# Side-chain replacements in an antibody against a DUF7683 protein

The target is a DUF7683 domain-containing protein from Tellurirhabdus, possibly just one domain of it. Its site combines aromatic and charged side chains on strands and neighbouring loops.

Target sequence: MALDTEDPGPIQRVVSVFEKESSQFVKLIPLQHFSLEKYKATFDVPANDPSMHEFYEISPEHMPLFRDENIGFAFDEHIYYVECARIEKESSA

Starting antibody Fv: VH: QVQLVQSGAEVKKPGESVKVSCKASGYGSTTYPIHWVRQAPGQGLEWMGWIRIKKGLLQYNEKFKGRVTITADKSTSTAYMELSSLRSEDTAVYYCARDEYGLVYWGQGTTVTVSS VL: DIQMTQSPSSLSASVGDRVTITCKASQNVYTNFAWYQQKPGKAPKLLISSASSLQSGVPSRFSGSGSGTDFTLTISSLQPEDFATYFCQQDYINTWTFGQGTKVEIK

Co-folded model of the target and the binder:
């Protein structure tokens, strides 16, 4: 019996947020409704990253994908990426 | 294949600055975060910050606020860490390490000695 | 700031012994947790990520367990190459904190 507790897993799909001017990290926002099929249809995913493990910049054209995510995008102040991150059980956003 | 090669040892006086380089090679070298971690003699490990070389995305440990500057040169695939206003307690081995869901690849370390 | 406390600080053991090292986080880090091995004059080496996932090339005598605040590294049968210092580390919420280390010495 290796573990006797259940955990949500080590890797989660998130939106990472950075300051536009300084490129400094602001926060992670866990995605509630990630779909690899839908995300690959929306982003230009190269053939050598079929599971989207790299980071992908979010632009205004991608907004339909995030309509059910409670994310206040402010592209004039921040840069946003879809990426994999270590698990964050609760977001402080 | 993935390799991190750091600049050589430095001897500094209090109040000076030091800039350590970390040249990254291999697949993903500009996209995965490169962390800076230091280790004082006989002590544990202390995280300083990270950078993704390609876009210059970064995060600092707040402990070093105002003293550490992490930069990158995309054309040479090199990360830099500069620590200013050096004190004797900054004497340590400074490591760079690549984050692939854990610090998987490490540089060889750069010894910085701060003495009067 | 999340504090990581290892126990013991050092231990002496013989080849073939079962070794257990523990690490306690000052707050819940879930499974955002890793173990590293460091030999004198060398950089640390990642052994276990996500509390229990063994890194490629790491012998199966190493195992990790735990979640939340209490974590354990076990070496089921100590080998000569396992005499080293071991560090725990958390990486929850884009922070990285290491334990103070546990030195495993030959008896």
């Amino acid at each position: 019996m290796a573990l006797d507790t259940e955990d949500p897993g080590p890797i989660q799909r998130v939106v990472s947020v950075f300051e536009k001017e300084s490129s400094q990290f602001v926060k992670l926002i866990p995605l509630q409704h990630f779909s690899l099929e839908k995300y690959k249809a929306t982003f230009d995913v190269p053939a050598n990253d079929p599971s989207m493990h790299e980071f992908y910049e979010i632009s205004p054209e991608h907004m339909p994908l995030f309509r059910d995510e409670n994310i206040g995008f402010a592209f004039d102040e921040h840069i946003y990426y879809v990426e994999c991150a270590r698990i964050e059980k609760e977001s402080s956003a | 294949q993935v390799q991190l090669v750091q600049s050589g040892a430095e001897v500094k006086k209090p109040g000076e600055s030091v800039k350590v380089s970390c040249k990254a090679s291999g697949y993903g070298s500009t996209t995965y975060p490169i962390h800076w971690v230091r280790q004082a003699p006989g002590q544990g490990l202390e995280w300083m910050g990270w950078i993704r070389i390609k876009k210059g995305l970064l995060q600092y440990n707040e402990k070093f606020k105002g003293r550490v500057t992490i930069t990158a040169d995309k054309s040479t695939s090199t990360a830099y860490m500069e620590l200013s206003s050096l004190r004797s307690e900054d004497t340590a081995v400074y490591y760079c390490a690549r984050d692939e869901y854990g610090l998987v690849y490490w540089g060889q370390g750069t010894t910085v000695t701060v003495s009067s | 700031d999340i504090q990581m406390t290892q126990s013991p600080s050092s231990l002496s053991a013989s080849v073939g012994d079962r070794v257990t090292i523990t690490c306690k986080a000052s707050q819940n880090v879930y499974t955002n947790f890793a173990w590293y091995q460091q030999k004198p004059g060398k950089a640390p080496k990642l052994l276990i990520s996500s509390a229990s996932s063994l890194q490629s090339g790491v012998p199966s005598r190493f195992s990790g367990s735990g979640s939340g605040t209490d974590f354990t590294l076990t070496i089921s049968s100590l080998q000569p190459e396992d005499f080293a210092t071991y560090f725990c580390q958390q990486d929850y919420i884009n922070t990285w904190t290491f334990g103070q280390g546990t030195k495993v010495e030959i008896k």

Residues marked VH or VL belong to the antibody, and all others to the target. Numbering is sequential along each chain. Every structure and binding effect here is computed rather than measured. Each mutant is made from, and compared with, the reference, meaning the best design so far.

## VH Arg52→Trp and VL Ser52→Asn

VH Arg52 lies against Phe55 and forms a salt bridge with Glu83, while VL Ser52 has no lasting target contact. Do these replacements strengthen, weaken or preserve binding?

They weaken it greatly, by this estimate. The mutant cannot be placed reliably, so its contacts are unknown. Tryptophan is bulky and cannot pair with Glu83 by charge, making it the likelier culprit, though neither change is tested alone.

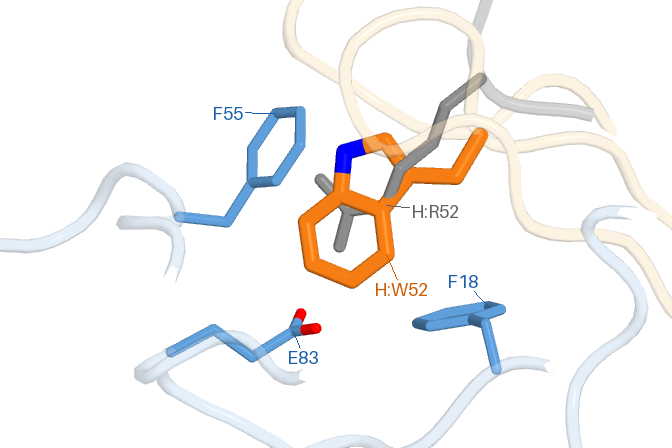
VH Arg52→Trp near Phe18, Phe55 and Glu83, with the mutant laid onto the reference pose; old side chains in close-ups are gray, new ones orange and target residues blue. Each close-up shows one of several predicted models, with close polar atoms joined by dashes; the text counts only contacts that most of the models share.

## VH Gly102→Asp and VL Asn32→Val

VH Gly102 grazes Arg86, and VL Asn32 hydrogen-bonds to the backbone of Ile87. Does this pair hurt or help?

It hurts predicted binding. VH Asp102 still only grazes Arg86, and VL Val32 rests against Arg86 and Ile87. VL Ile93 gains Leu28, while VL Tyr30 loses Lys89. Valine's side chain cannot hydrogen-bond, which may account for some of the loss.

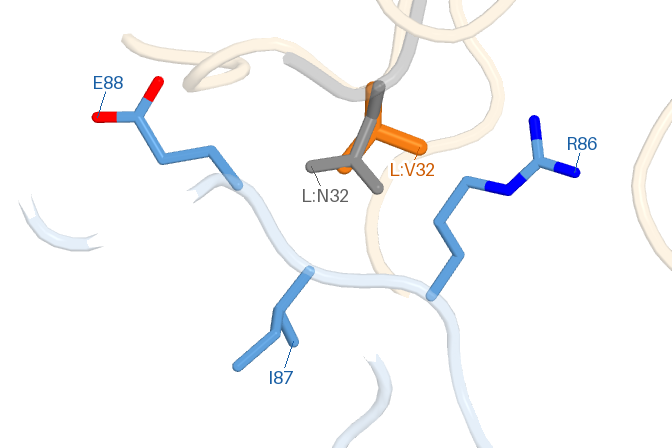
VL Asn32→Val beside Arg86, Ile87 and Glu88.

## VH Tyr101→His and VL Ser50→Tyr

VH Tyr101 contacts Ile11 and Cys84, and its backbone hydrogen-bonds to Arg86. VL Ser50 touches Pro10 and also hydrogen-bonds to Arg86. Do these replacements make the antibody less effective?

Yes, it is predicted to be less effective. VH His101 keeps the backbone bond but leaves Ile11 and Cys84. VL Tyr50 merely leans on Arg86, and VL Tyr30 picks up Glu90. Either the smaller, more polar VH ring or the lost VL hydrogen bond could be responsible.

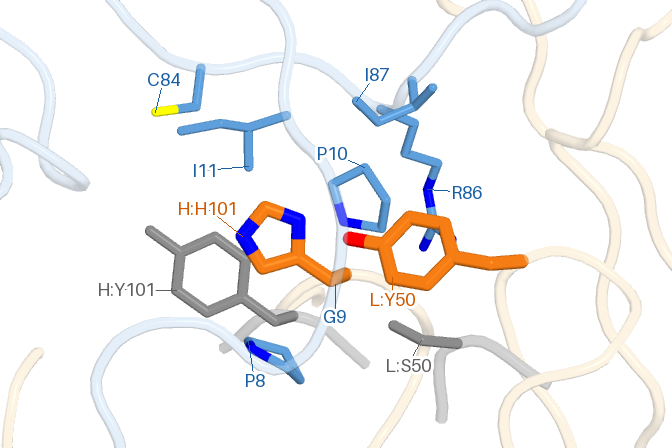
VH Tyr101→His and VL Ser50→Tyr among Pro10, Ile11, Cys84 and Arg86.

## VH Thr31→Asn

VH Thr31, in CDR-H1, hydrogen-bonds to Glu54 and touches Phe55. Should this mutant be a priority to make?

There is no particular reason, since predicted binding is about unchanged and the reference stays. VH Asn31 keeps Phe55 but drops the hydrogen bond, which therefore seems dispensable with a modest, neutral side chain here.

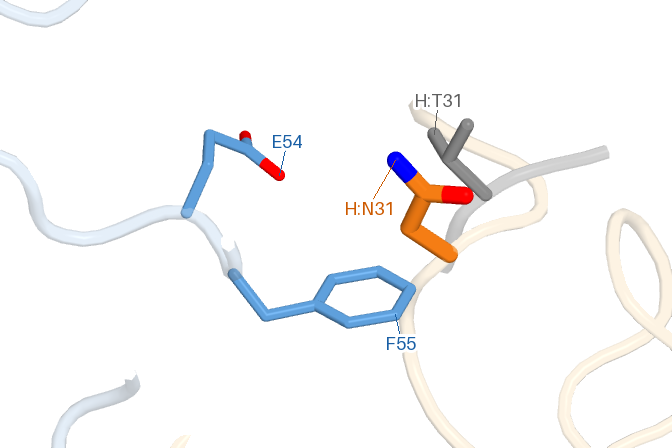
VH Thr31→Asn beside Glu54 and Phe55.

## VH Thr31→Glu

The same threonine, bonded to Glu54 and touching Phe55, now becomes an acid. Is binding likely to be stronger, weaker or preserved?

Weaker, by this estimate. VH Glu31 loses the hydrogen bond and hardly reaches Phe55, and VH Trp50 loses Phe25. Since asparagine gives up the same bond harmlessly, repulsion from Glu54 or the extra length is a likelier cause.

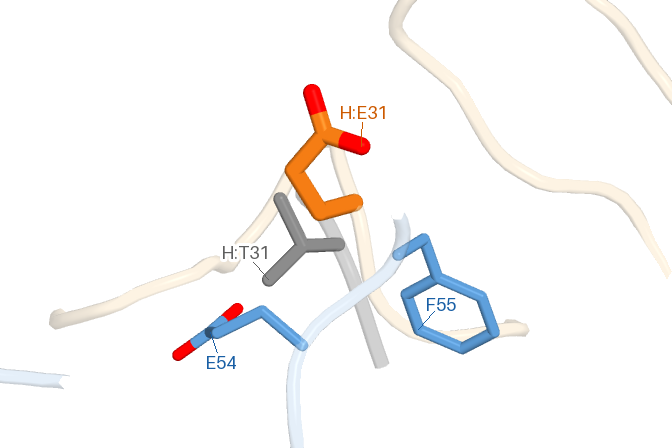
VH Thr31→Glu beside Glu54 and Phe55.

## VH Tyr27→Ile and VL Ser52→Arg

Neither original residue touches the target consistently. Does replacing them hurt or help?

Neither, in the prediction, so the reference stays. The new side chains also remain out of contact, and the loss of Phe25 by VH Trp50 and of Lys89 by VL Tyr30 carries no evident cost. This tolerance at VL 52 adds to the suspicion that VH Arg52→Trp causes the first mutant's decline.

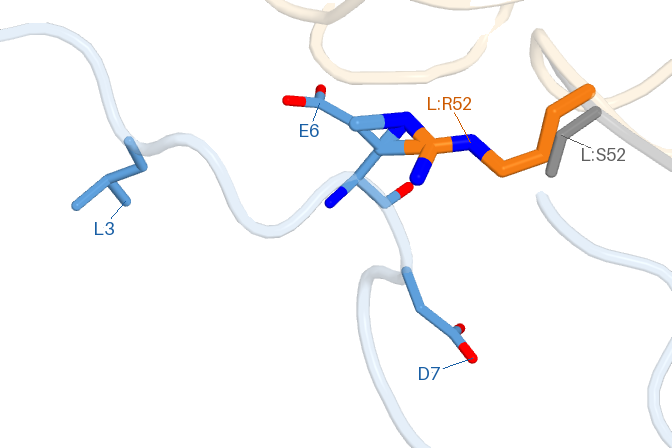
VL Ser52→Arg with Leu3, Glu6 and Asp7.

## VH Arg52→Tyr and VH Gln59→Val

In CDR-H2, VH Arg52 meets Phe55 and Glu83, and VH Gln59 lies against Phe25. Is the antibody less effective with these replacements?

Yes, far less, according to the prediction. No dependable pose emerges. Again an uncharged ring displaces the partner of Glu83, which suggests a shared cause, although VH Val59 may contribute.

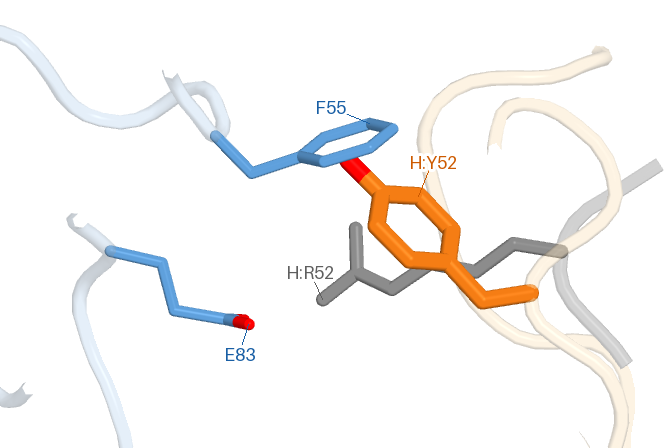
VH Arg52→Tyr near Phe55 and Glu83, with the mutant laid onto the reference pose.

## VH Thr31→Ser and VL Tyr30→Ile

VH Thr31 engages Glu54 and Phe55, while VL Tyr30, in CDR-L1, rests against Lys89. Does this mutant deserve priority?

Yes, predicted binding rises, and it becomes the reference. VH Ser31 keeps the Glu54 hydrogen bond and leaves Phe55, which VH Lys54 now touches. VL Ile30 meets Glu88 instead of Lys89. Serine may free some room while preserving the hydroxyl, but the credit cannot be divided between the replacements.

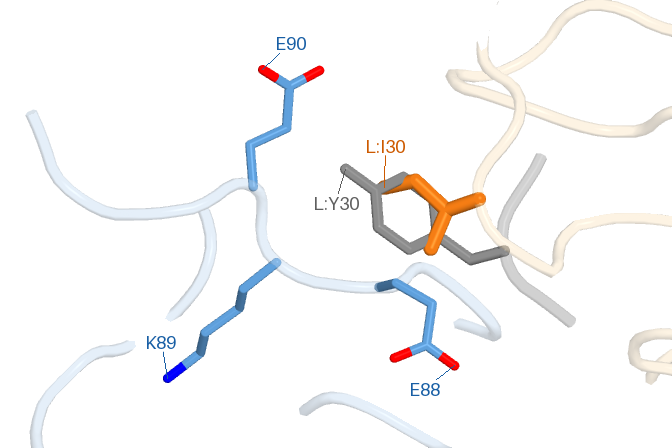
VL Tyr30→Ile beside Glu88, Lys89 and Glu90.

## VL Asn94→Tyr

VL Asn94, in CDR-L3, sits against Phe25. Would you expect tyrosine to strengthen, weaken or preserve binding?

It weakens it, by this estimate. VL Tyr94 keeps Phe25, reaches Leu28 and hydrogen-bonds to Glu83, but VH Trp50 loses Phe25 and VH Lys54 loses Phe55. The ring may crowd CDR-H2, so that local gains come at its neighbours' expense.

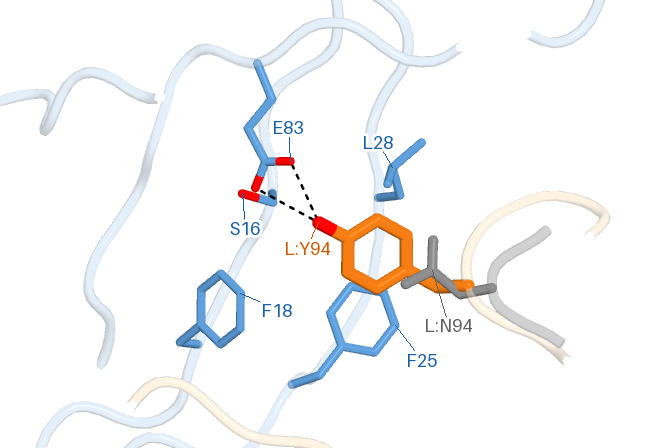
VL Asn94→Tyr among Phe18, Phe25, Leu28 and Glu83.

## VH Ser31→Tyr and VL Ser50→Asp

VH Ser31 hydrogen-bonds to Glu54, and VL Ser50 to Arg86. Do these replacements hurt or help?

They hurt computed binding. VH Tyr31 lies against Glu54 and Phe55 without the hydrogen bond, VL Asp50 forms a salt bridge with Arg86, and VL Tyr92 gains Glu88. The contacts alone do not explain the decline. Tyrosine may be too bulky, or aspartate may add little because VL Asp91 already pairs with Arg86.

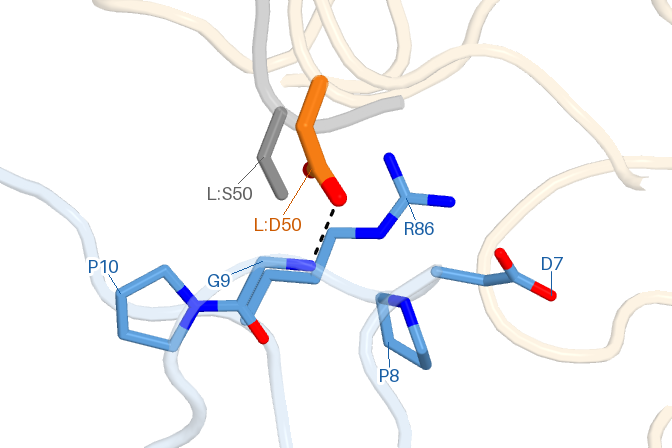
VL Ser50→Asp near Asp7, Pro8, Pro10 and Arg86.

## VH Leu103→Ile

VH Leu103, in CDR-H3, makes no regular contact with the target. Does isoleucine make the antibody less effective?

No, it is predicted to be more effective, and this mutant becomes the reference. VH Ile103 also stays out of contact, so direct interactions offer no explanation. Branching nearer the backbone might steady the loop.

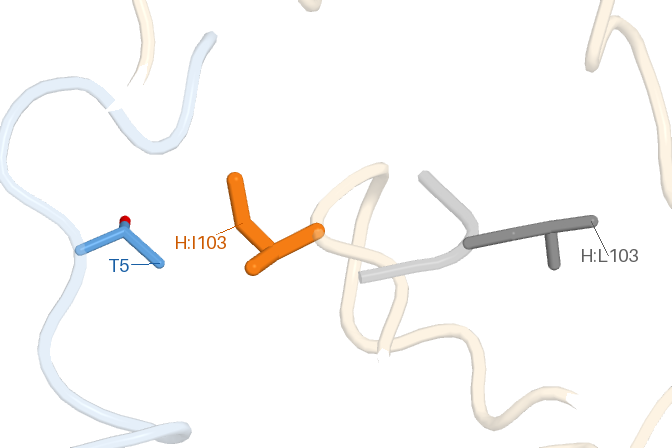
VH Leu103→Ile near Thr5, with the unmutated antibody laid onto the mutant's pose.

## VH Leu57→Tyr and VH Tyr101→Phe

VH Leu57 nestles among Phe18, Phe55 and Tyr81. VH Tyr101 touches Cys84, and its backbone bonds to Arg86. Should this pair be a priority?

No, predicted binding falls sharply. VH Tyr57 keeps Phe18 and Tyr81 but trades Phe55 for Ser23 and Ile79. VH Phe101 retains the old contacts and adds packing with Pro8, His53 and Arg86. A ring may fit poorly in leucine's niche, though this mutant cannot separate the effects.

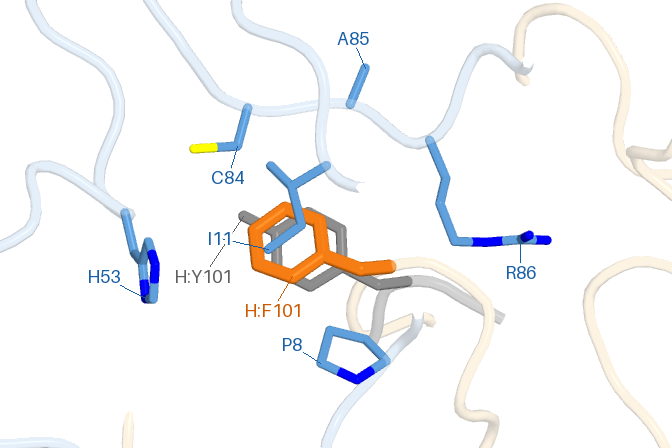
VH Tyr101→Phe among Pro8, His53, Cys84 and Arg86.

## VH Arg52→Ile and VL Asp91→Glu

VH Arg52 touches Phe55 and pairs with Glu83, while VL Asp91 pairs with Arg86. Is binding strengthened, weakened or preserved?

Greatly weakened, by this estimate, and the pose shifts. VH Ile52 holds Phe55 without the salt bridge, whereas VL Glu91 still pairs with Arg86. VL Asn94 gains a hydrogen bond to Glu83, but VH Lys54 loses Glu54 and Phe55, and VH Tyr101 loses its Arg86 bond. Missing positive charge is common to all the VH 52 mutants and is the likely cause, though the longer VL acid may matter too.

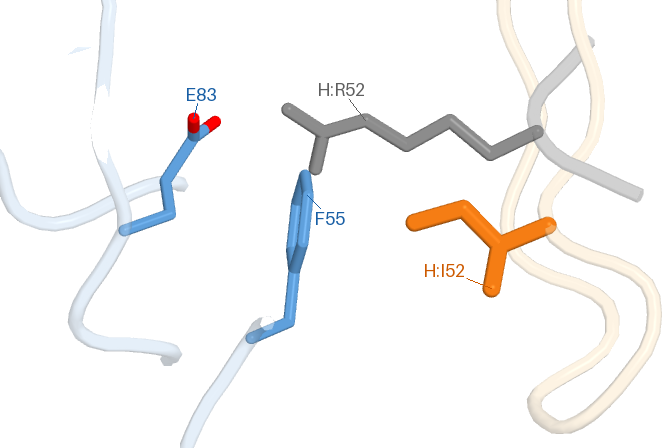
VH Arg52→Ile beside Phe55 and Glu83.

## VH Leu57→Phe and VL Asn28→Tyr

VH Leu57 contacts Phe18, Phe55 and Tyr81, and VL Asn28 just brushes Glu90. Do aromatic rings at these positions hurt or help?

They hurt badly in the prediction. Like tyrosine, VH Phe57 exchanges Phe55 for Ser23 and Ile79, while VL Tyr28 only skims Ser92. The pose shifts, parting VH Lys54 from Glu54, VL Thr31 from Glu88, and VL Asn32 from the Arg86 backbone. The repeated pattern at VH 57 points to ring shape rather than tyrosine's hydroxyl.

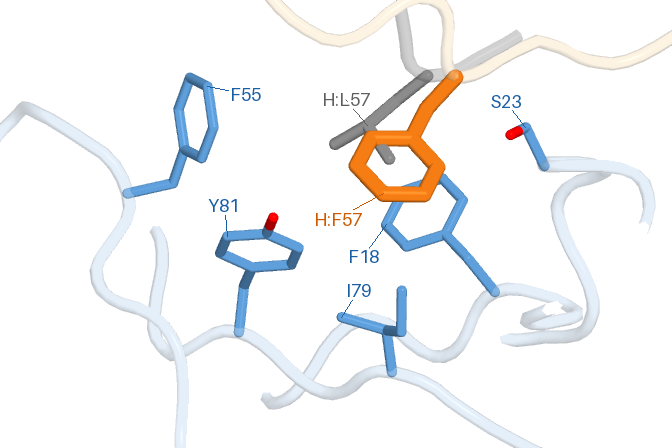
VH Leu57→Phe among Phe18, Ser23, Phe55, Ile79 and Tyr81.

## VH Leu57→Ala and VL Ile93→Thr

VH Leu57 sits among Phe18, Phe55 and Tyr81, and VL Ile93 touches Phe25. Do smaller side chains make the antibody less effective?

Yes, much less, as modelled. VH Ala57 reaches only Phe18, and VL Thr93 loses contact. VH Lys55 gains Tyr81 and a salt bridge with Glu57, but VL Ile30 and VL Thr31 leave Glu88, and VL Asn32 leaves the Arg86 backbone. Both replacements remove hydrophobic surface, and either could be costly. Alanine, like the rings, fails to hold Phe55.

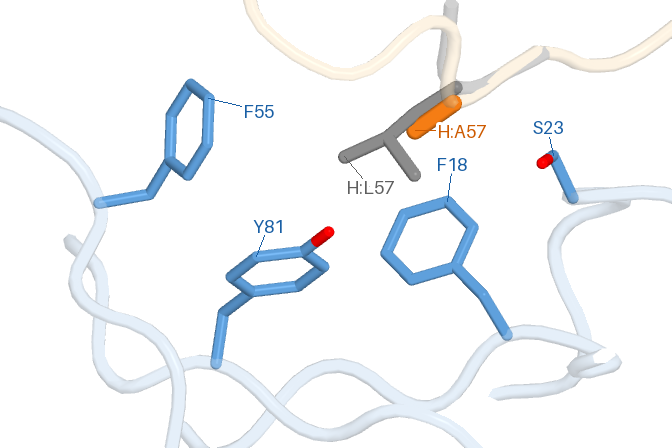
VH Leu57→Ala with Phe18, Ser23, Phe55 and Tyr81.

## VH Tyr101→Phe and VL Ile30→Tyr

VH Tyr101 touches Cys84 and bonds to Arg86 through its backbone. VL Ile30 now rests against Glu88 and Glu90. Is this mutant worth prioritizing?

Yes, predicted binding rises, and it becomes the reference. VH Phe101 keeps those contacts and adds Pro8, while the restored VL Tyr30 spans Glu88, Lys89 and Glu90. Better packing by either ring could explain the gain. The result also suggests that VH Tyr57 is the liability in the earlier mutant containing VH Phe101.

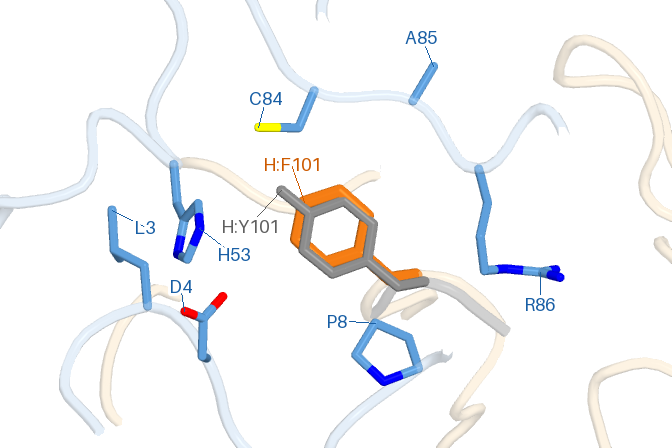
VH Tyr101→Phe among Pro8, His53, Cys84 and Arg86.

## VH Trp50→Val and VL Asn28→Gln

VH Trp50 lies against Phe18 and Phe25, while VL Asn28 has no persistent contact here. Does this pair strengthen, weaken or preserve binding?

It weakens it severely, by this estimate. The antibody adopts a different pose, with neither new residue engaging the target. Valine is probably too small to cover the phenylalanines as tryptophan does, although its effect is not isolated.

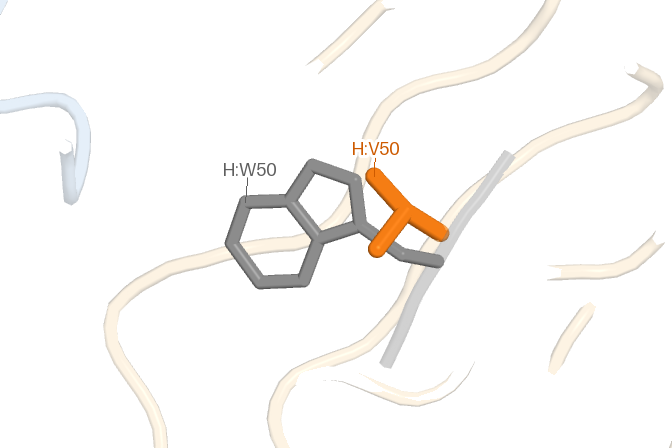
VH Trp50→Val, with the unmutated antibody laid onto the mutant's pose and no target residue near enough to draw.

## What this target wants

The best design carries VH Thr31→Ser, VH Tyr101→Phe and VH Leu103→Ile, with VL back at its starting sequence. It is predicted to bind far better than the start, and its interface is modelled with confidence.

Final sequence: VH: QVQLVQSGAEVKKPGESVKVSCKASGYGSTSYPIHWVRQAPGQGLEWMGWIRIKKGLLQYNEKFKGRVTITADKSTSTAYMELSSLRSEDTAVYYCARDEFGIVYWGQGTTVTVSS VL: DIQMTQSPSSLSASVGDRVTITCKASQNVYTNFAWYQQKPGKAPKLLISSASSLQSGVPSRFSGSGSGTDFTLTISSLQPEDFATYFCQQDYINTWTFGQGTKVEIK

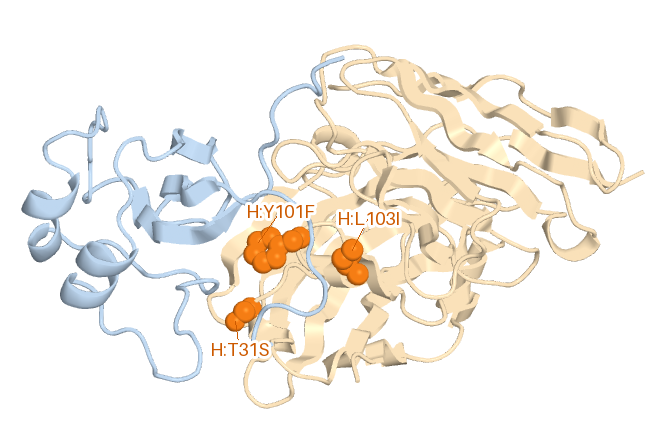
The final complex, with the target pale blue, the antibody pale orange and side chains that differ from the start as orange spheres.

The predictions favor keeping the core of CDR-H2: a large aromatic at VH 50 against Phe18 and Phe25, arginine at VH 52 to pair with Glu83, and leucine at VH 57 among Phe18, Phe55 and Tyr81. This evidence comes from paired replacements, and is firmest at VH 52 and VH 57, where different mutants agree. Alongside, the backbone of VH Leu58 hydrogen-bonds to those of Ser23 and Phe25.

Around Arg86, they favor keeping the salt bridge from VL Asp91 and the hydrogen bonds from VL Ser50 and VL Asn32, with a hydrophobic ring at VH 101 and isoleucine at VH 103. VH 31 suits a small, neutral side chain facing Glu54, and VL Ile93 supplies hydrophobic contact with Phe25 and Leu28.

They disfavor removing the charge at VH 52, shrinking VH 50, placing a ring or alanine at VH 57, an acid at VH 31, or tyrosine at VL 94. Added contacts do not reliably improve predicted binding, especially when existing ones are displaced.